The target is an anti-sigma factor antagonist from Bacteroidota, possibly one domain of a longer protein. Proteins of this family bind anti-sigma factors and so help to release the sigma factors that those hold back. The binder is a nanobody of 126 residues.

Target sequence: MNIAFSIIRSENPIIISIDGRLDAINADSFETAIHDYLSQKTDNLVFDLEKLAYISSAGIRVFLLLINKLEASKKKIGIINPDEMVKEIIEISGLKDYMPVFANMEEAIVSFKSI

Starting nanobody sequence: DVQLVESGGGLVQAGGSLRVSCAASGRTSSIKYTGWFRQAPGKEREFVAAIRLSDGSTYYADSVKGRFTISRDSAKNTVYLQMNSLKPEDTAVYYCAAALVRLGKNYALAILYTYWGQGTQVTVSS

The predicted pose of the binder on its target:
Amino acid sequence: MNIAFSIIRSENPIIISIDGRLDAINADSFETAIHDYLSQKTDNLVFDLEKLAYISSAGIRVFLLLINKLEASKKKIGIINPDEMVKEIIEISGLKDYMPVFANMEEAIVSFKSI
Amino acid sequence: DVQLVESGGGLVQAGGSLRVSCAASGRTSSIKYTGWFRQAPGKEREFVAAIRLSDGSTYYADSVKGRFTISRDSAKNTVYLQMNSLKPEDTAVYYCAAALVRLGKNYALAILYTYWGQGTQVTVSS
Repeated sequence: MNIAFSIIRSENPIIISIDGRLDAINADSFETAIHDYLSQKTDNLVFDLEKLAYISSAGIRVFLLLINKLEASKKKIGIINPDEMVKEIIEISGLKDYMPVFANMEEAIVSFKSI
Repeated sequence: DVQLVESGGGLVQAGGSLRVSCAASGRTSSIKYTGWFRQAPGKEREFVAAIRLSDGSTYYADSVKGRFTISRDSAKNTVYLQMNSLKPEDTAVYYCAAALVRLGKNYALAILYTYWGQGTQVTVSS
């Protein structure tokens, strides 16, 4: 099961699109790739989940680790465009309390620029 | 990153007491909450107690309030669960877990705890 990501916006907030499945098979590599990118460009972060088909508890753990890492730099993390299944997982897991869900890219940008 | 090791489990008679410990190592400054969960054979894992490390605030499942006390020794990066007035239904594997985010009202949600120990068996005999 492959996962791909691409950088949609490279500065506050950084917006990363995730395509595929985020699960136990790829969670460690995904985390490493995001850490490598952020080592050069740490800023507030938004994940665009429009193309994310699935997220497991391993994927939720990656987001929790990223929340903790960004907190050390006083940066925040948010979400746009989750489909209904992924959105329900975010709500049931309680992750929504730590990663606000914005209606679209423009709202996310406005929200993070006011910080 | 963070490693958690439980100790202190064992066999104890009903009405007795036991203290289990959770020693943390690694990036321990990242931990915001330490919690205890337990799992009896054939049952779902359930929340037992948690402590917020910033101020020592404690939280308990209703089934253990008044009998169990969670505490910490910050110098040793260790959290304790003192279990008094033990009952056979307290028999379970006890796991400690660490959360790296502020839990607030979500202190009992296992999915929000990022690191887990291997567990220690507590058996309460009649």

No experiment stands behind what follows: the structures and the binding outcomes alike are computed, not measured. Residues are numbered sequentially along each chain, not by an antibody scheme.

The site on the target is made of two stretches, 57–71 and 91–98, helical except for G94 in a loop. Target residues I60, L64, L65 and I67 give it a greasy character, Y98 adds an aromatic ring, and R61, N68, E71 and D97 supply polar or charged groups. In the starting model, K32 in the binder's CDR1 forms a salt bridge with target E71, and CDR3 does nearly everything else. Binder V101, I111, L112 and Y115 make mainly nonpolar contacts, L100 and T114 combine side-chain contact with backbone hydrogen bonds, R102 and L103 hydrogen-bond to Y98 through their backbones, and N106 hydrogen-bonds to D97.

The first mutant carries V101Y, in CDR3. Benchmarked against the parent, here the starting design, it is predicted to rank far lower for binding. In the parent, V101 rests against target L64, I67 and Y98. With tyrosine, the model no longer places the complex with confidence, so no new contacts can be read. Tyrosine is much larger than valine and carries a hydroxyl, and probably does not fit this nonpolar spot. The parent stays unchanged.

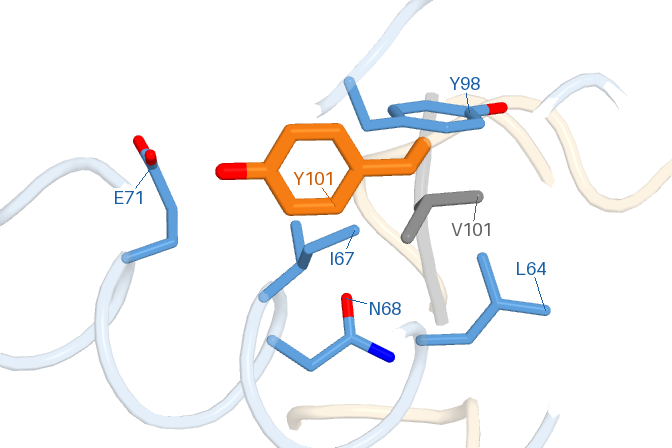
Close-up of V101Y, with the old side chain in gray, the new one in orange and target residues L64, I67, N68, E71 and Y98 in blue. In every panel, a dashed line is a polar contact in that particular model; the description keeps to bonds found in a majority of the models.

The next mutant carries N106S, also in CDR3. Its predicted outcome is a large loss of binding to the target. N106 hydrogen-bonds to target D97 in the parent; the serine mutant has no reliable modelled pose in which to look for a replacement. Serine is still polar but shorter, so it may fail to reach D97. The parent again stays as it is.

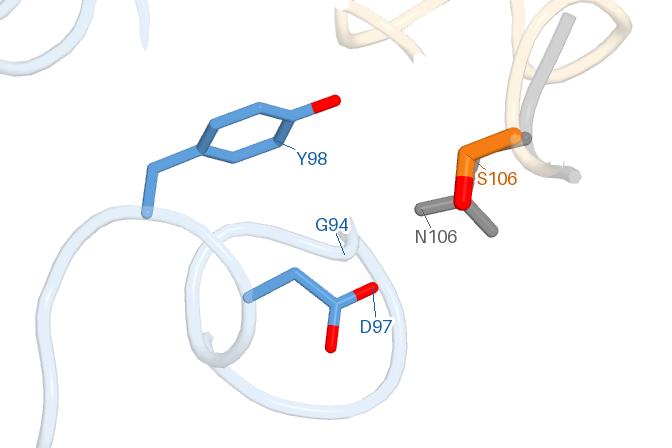
Close-up of N106S, with target residues G94, D97 and Y98.

T114V, near the end of CDR3, is predicted to favor binding to the target, by a clear margin. T114 makes a backbone hydrogen bond to target R61 and lies against R61 and L65. V114 keeps all of this and also touches L64. Valine is close to threonine in size but has a methyl group in place of the hydroxyl, which likely suits the leucines better. The substitution is carried forward, and the parent now has V114.

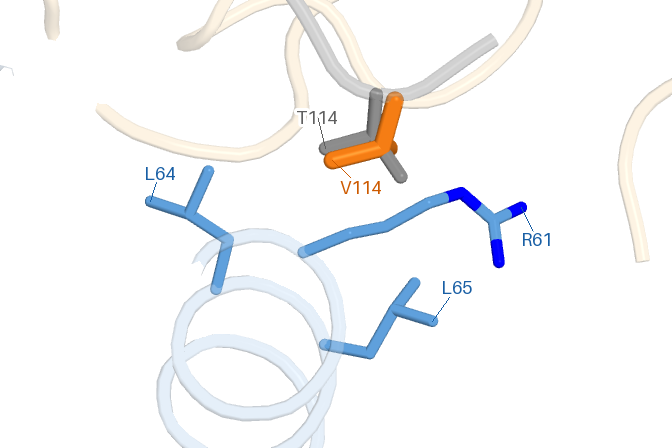
Close-up of T114V, with target residues R61, L64 and L65.

For the double mutant V101I/L109K, both changes in CDR3, predicted affinity goes up, again clearly. I101 still sits against target I67 and Y98, though the contact with L64 is no longer seen. L109 has only a glancing contact with S93, whereas the side chain of K109 hydrogen-bonds to the backbone of I92. Elsewhere, binder L112 loses its contact with Y98. The new polar contact may outweigh these losses, but the two substitutions arrive together and their shares cannot be separated. Both enter the parent.

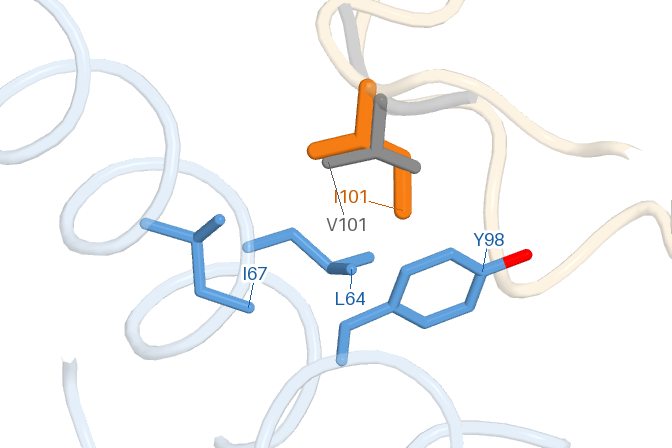
Close-up of V101I, with target residues L64, I67 and Y98.

By the model's reckoning, the V114E/Y115R mutant is a far weaker binder than the parent. V114 holds its backbone hydrogen bond to R61 and its contacts with R61, L64 and L65, while its neighbor Y115 only grazes R61 and L65. The double mutant yields no trustworthy placement. Both substitutions put a charged side chain beside target leucines, a likely cost, though the pair does not show which one matters more. Neither is kept.

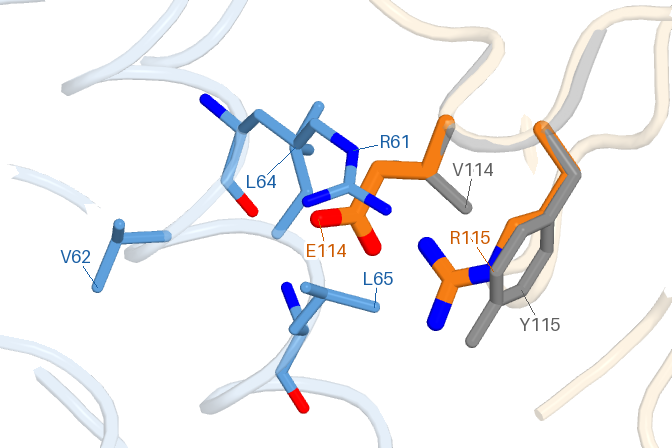
Close-up of V114E/Y115R, laid onto the pose of the earlier design, with target residues R61, V62, L64 and L65.

Benchmarked against the parent, the R102K/N106L mutant is predicted to rank lower for binding, a plain drop. K102 retains the backbone hydrogen bond to target Y98 that R102 makes. N106, which in this parent hydrogen-bonds to both D97 and Y98, gives way to a leucine that touches only G94. Binder I101 also loses I67, and L103 loses its backbone hydrogen bond to Y98. Leucine's side chain cannot hydrogen-bond, which probably contributes, but R102K is not tested apart from it here. The parent keeps R102 and N106.

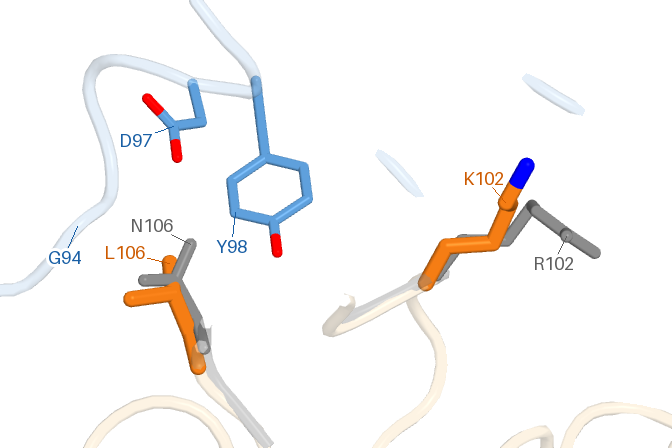
Close-up of R102K/N106L, with target residues G94, D97 and Y98.

The predicted outcome of I111V, in CDR3, is no real change in binding to the target. I111 lies against target S57, I60 and S93, and V111 touches the same three residues. Valine is only slightly smaller and equally nonpolar, which fits the flat result. I111 remains in the parent.

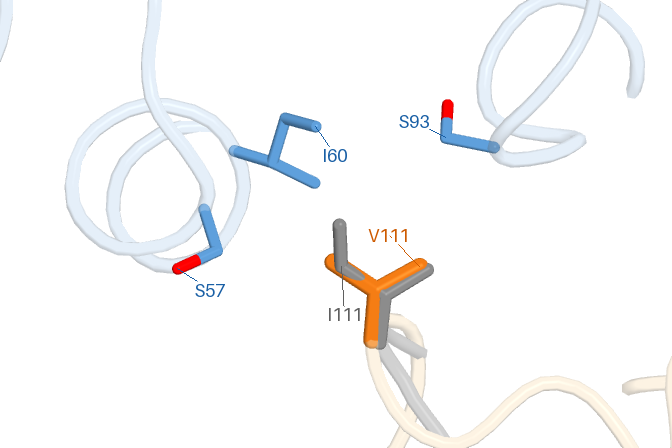
Close-up of I111V, with target residues S57, I60 and S93.

S30D, in CDR1, is predicted to have a neutral influence on binding to the target. Both S30 and D30 make only marginal contact with target N68. The new negative charge appears to find no partner here and no strong penalty either. The parent keeps S30.

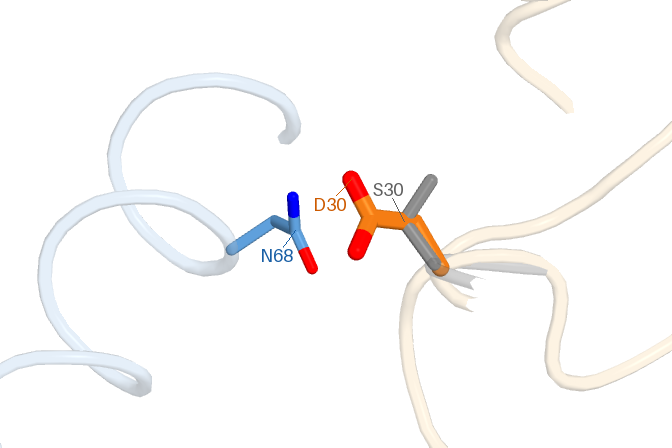
Close-up of S30D, with target residue N68.

For the R102N mutant, in CDR3, predicted affinity goes up, a clear gain. The contacts at the position itself would not suggest this: R102 has a backbone hydrogen bond to target Y98, while N102 merely brushes that residue. Elsewhere, binder L112 regains its contact with Y98. That may help, but the contacts do not fully account for the result. N102 joins the parent, beside I101, K109 and V114.

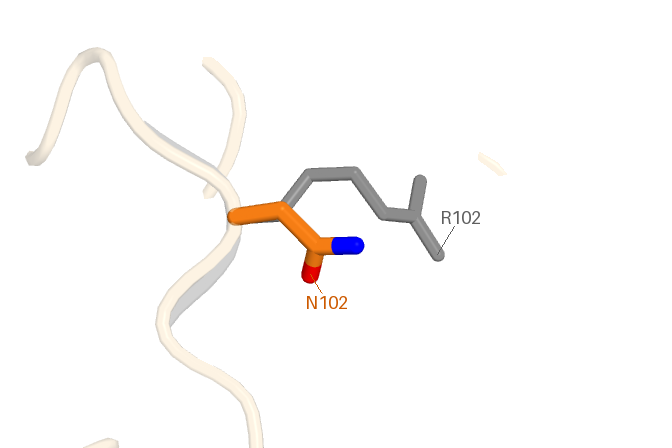
Close-up of R102N, where no target residue is close enough to be drawn.

By the model's reckoning, the N102V/L112W mutant, with both changes in CDR3, is a far weaker binder than the parent. N102 has little contact with the target, but L112 lies against L64 and Y98. The mutant's pose cannot be modelled with confidence, so the fate of those contacts is unknown. Tryptophan is much bulkier than leucine and may not fit, though this pair alone cannot assign the loss. The parent is unchanged.

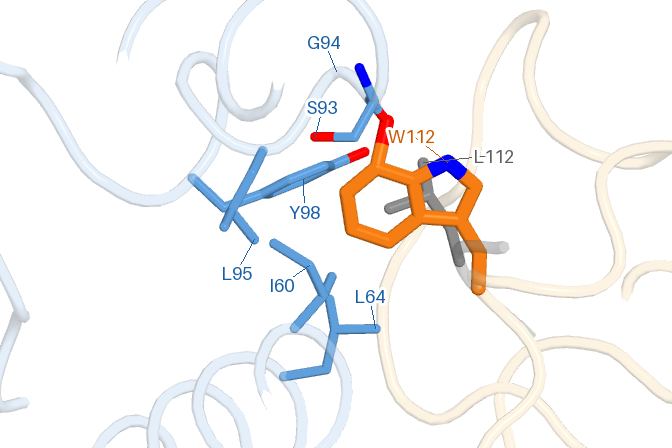
Close-up of L112W, with target residues I60, L64, S93, G94, L95 and Y98.

Benchmarked against the parent, the L112A mutant is predicted to rank far lower for binding. Where L112 rests on target L64 and Y98, A112 just reaches L64 and misses Y98. Binder I101 picks up a contact with N68, which does not make up for it. Alanine is nonpolar like leucine but much smaller, so the likely cost is lost contact area. L112 stays in the parent.

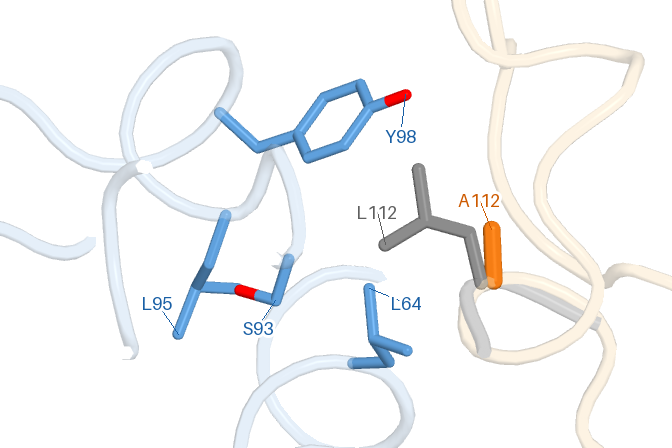
Close-up of L112A, with target residues L64, S93, L95 and Y98.

The predicted outcome of L100E/K109G, both in CDR3, is a large loss of binding to the target. L100 makes a backbone hydrogen bond to target N68 and also lies against it, and the side chain of K109 hydrogen-bonds to the backbone of I92. The double mutant has no dependable pose. Glycine has no side chain with which to replace the lysine's bond, and glutamate brings a charge where leucine had none; either could be responsible. The parent keeps L100 and K109.

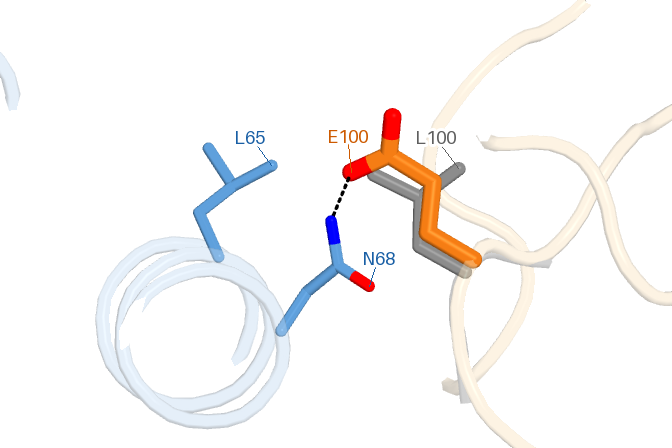
Close-up of L100E, with target residues L65 and N68.

N102V, now alone, is predicted to disfavor binding to the target, a plain loss. V102 skims target Y98 much as N102 does, so the direct contact hardly changes. Elsewhere, binder I101 loses L64. Valine gives up asparagine's polarity without gaining a nonpolar contact, which may be part of the cost. N102 stays in the parent.

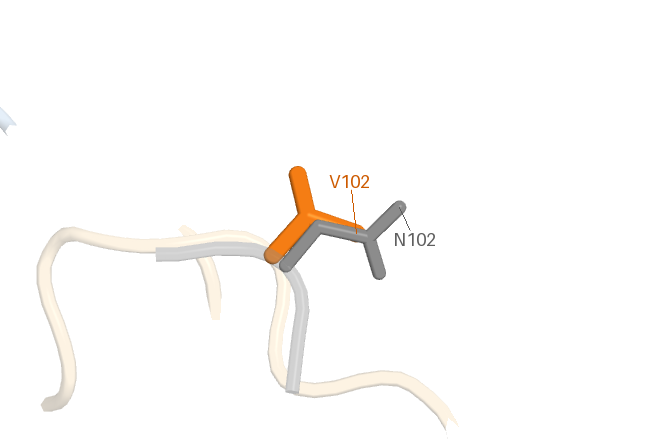
Close-up of N102V, where no target residue is close enough to be drawn.

For the I101E mutant, in CDR3, predicted affinity goes down sharply. In the parent, I101 lies against target L64, I67 and Y98. With glutamate, the model finds no placement it can support. A negative charge is a poor match for such nonpolar surroundings, which is the likely reason. I101 is retained.

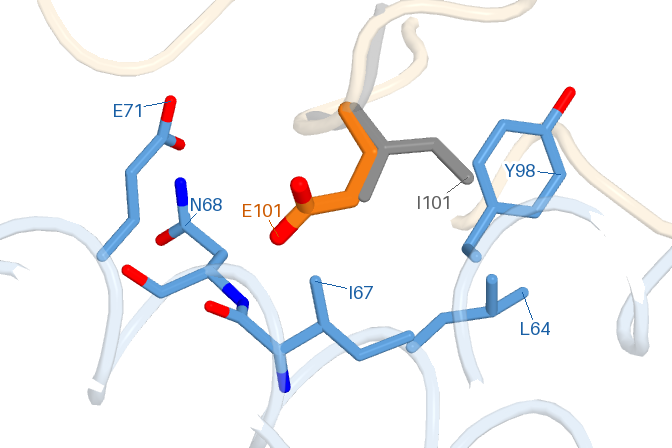
Close-up of I101E, laid onto the pose of the earlier design, with target residues L64, I67, N68, E71 and Y98.

By the model's reckoning, the L112K mutant, in CDR3, is a far weaker binder than the parent. L112 holds its contacts with target L64 and Y98, and the lysine version leaves the pose uncertain. Lysine is long enough to reach but carries a positive charge, which probably sits badly against L64. The parent keeps L112.

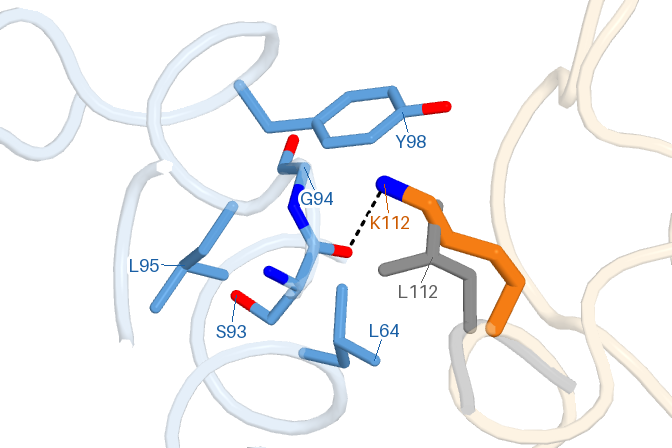
Close-up of L112K, with target residues L64, S93, G94, L95 and Y98.

The best design overall is therefore the R102N mutant, which differs from the starting nanobody by V101I, R102N, L109K and T114V. It is predicted to bind far better than the start, and its modelled interface is confident.

Final nanobody sequence: DVQLVESGGGLVQAGGSLRVSCAASGRTSSIKYTGWFRQAPGKEREFVAAIRLSDGSTYYADSVKGRFTISRDSAKNTVYLQMNSLKPEDTAVYYCAAALINLGKNYAKAILYVYWGQGTQVTVSS

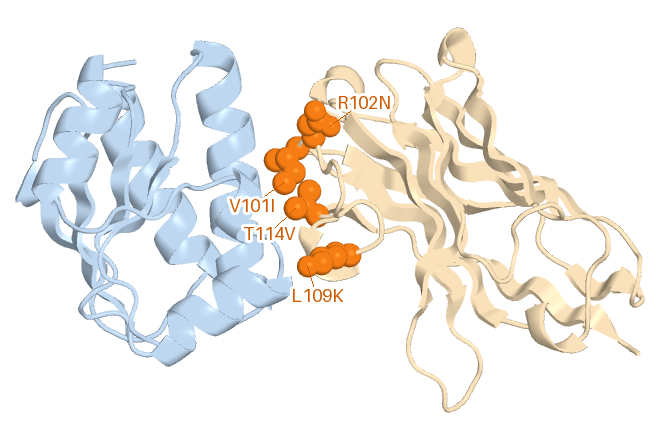
The whole final complex, with the target in pale blue, the binder in pale orange and the side chains that differ from the start as orange spheres.

Taken together, the predictions favor a CDR3 that sets compact nonpolar side chains against the target's greasy surface and polar ones at its edges. Position 112 wants leucine, facing L64 and Y98: alanine and lysine each lose heavily alone, and tryptophan does so alongside N102V, which by itself costs less. Position 101 wants a mid-sized aliphatic chain against I67 and Y98; tyrosine and glutamate both fail there, while the gain with isoleucine is shared with L109K. Position 114 prefers valine to threonine beside R61, L64 and L65, and glutamate there fails only in company with Y115R. Position 111 accepts isoleucine or valine.

Among the polar positions, asparagine at 106 suits D97 and Y98. Serine is predicted to be far worse, and leucine is worse when paired with R102K. Lysine at 109 appears useful for reaching the backbone of I92, though it is never tested alone. Asparagine at 102 is favored over both arginine and valine, for reasons the contacts leave partly open. L100, facing N68, is best kept, although its only replacement comes paired with K109G. K32, opposite E71, and L103, bonded to Y98 through its backbone, are never varied, so their worth is inferred from contacts alone. S30 tolerates aspartate without benefit. What the predictions most clearly advise against is charge at 101 or 112, an oversized side chain at 101, an undersized one at 112, and the loss of asparagine at 106.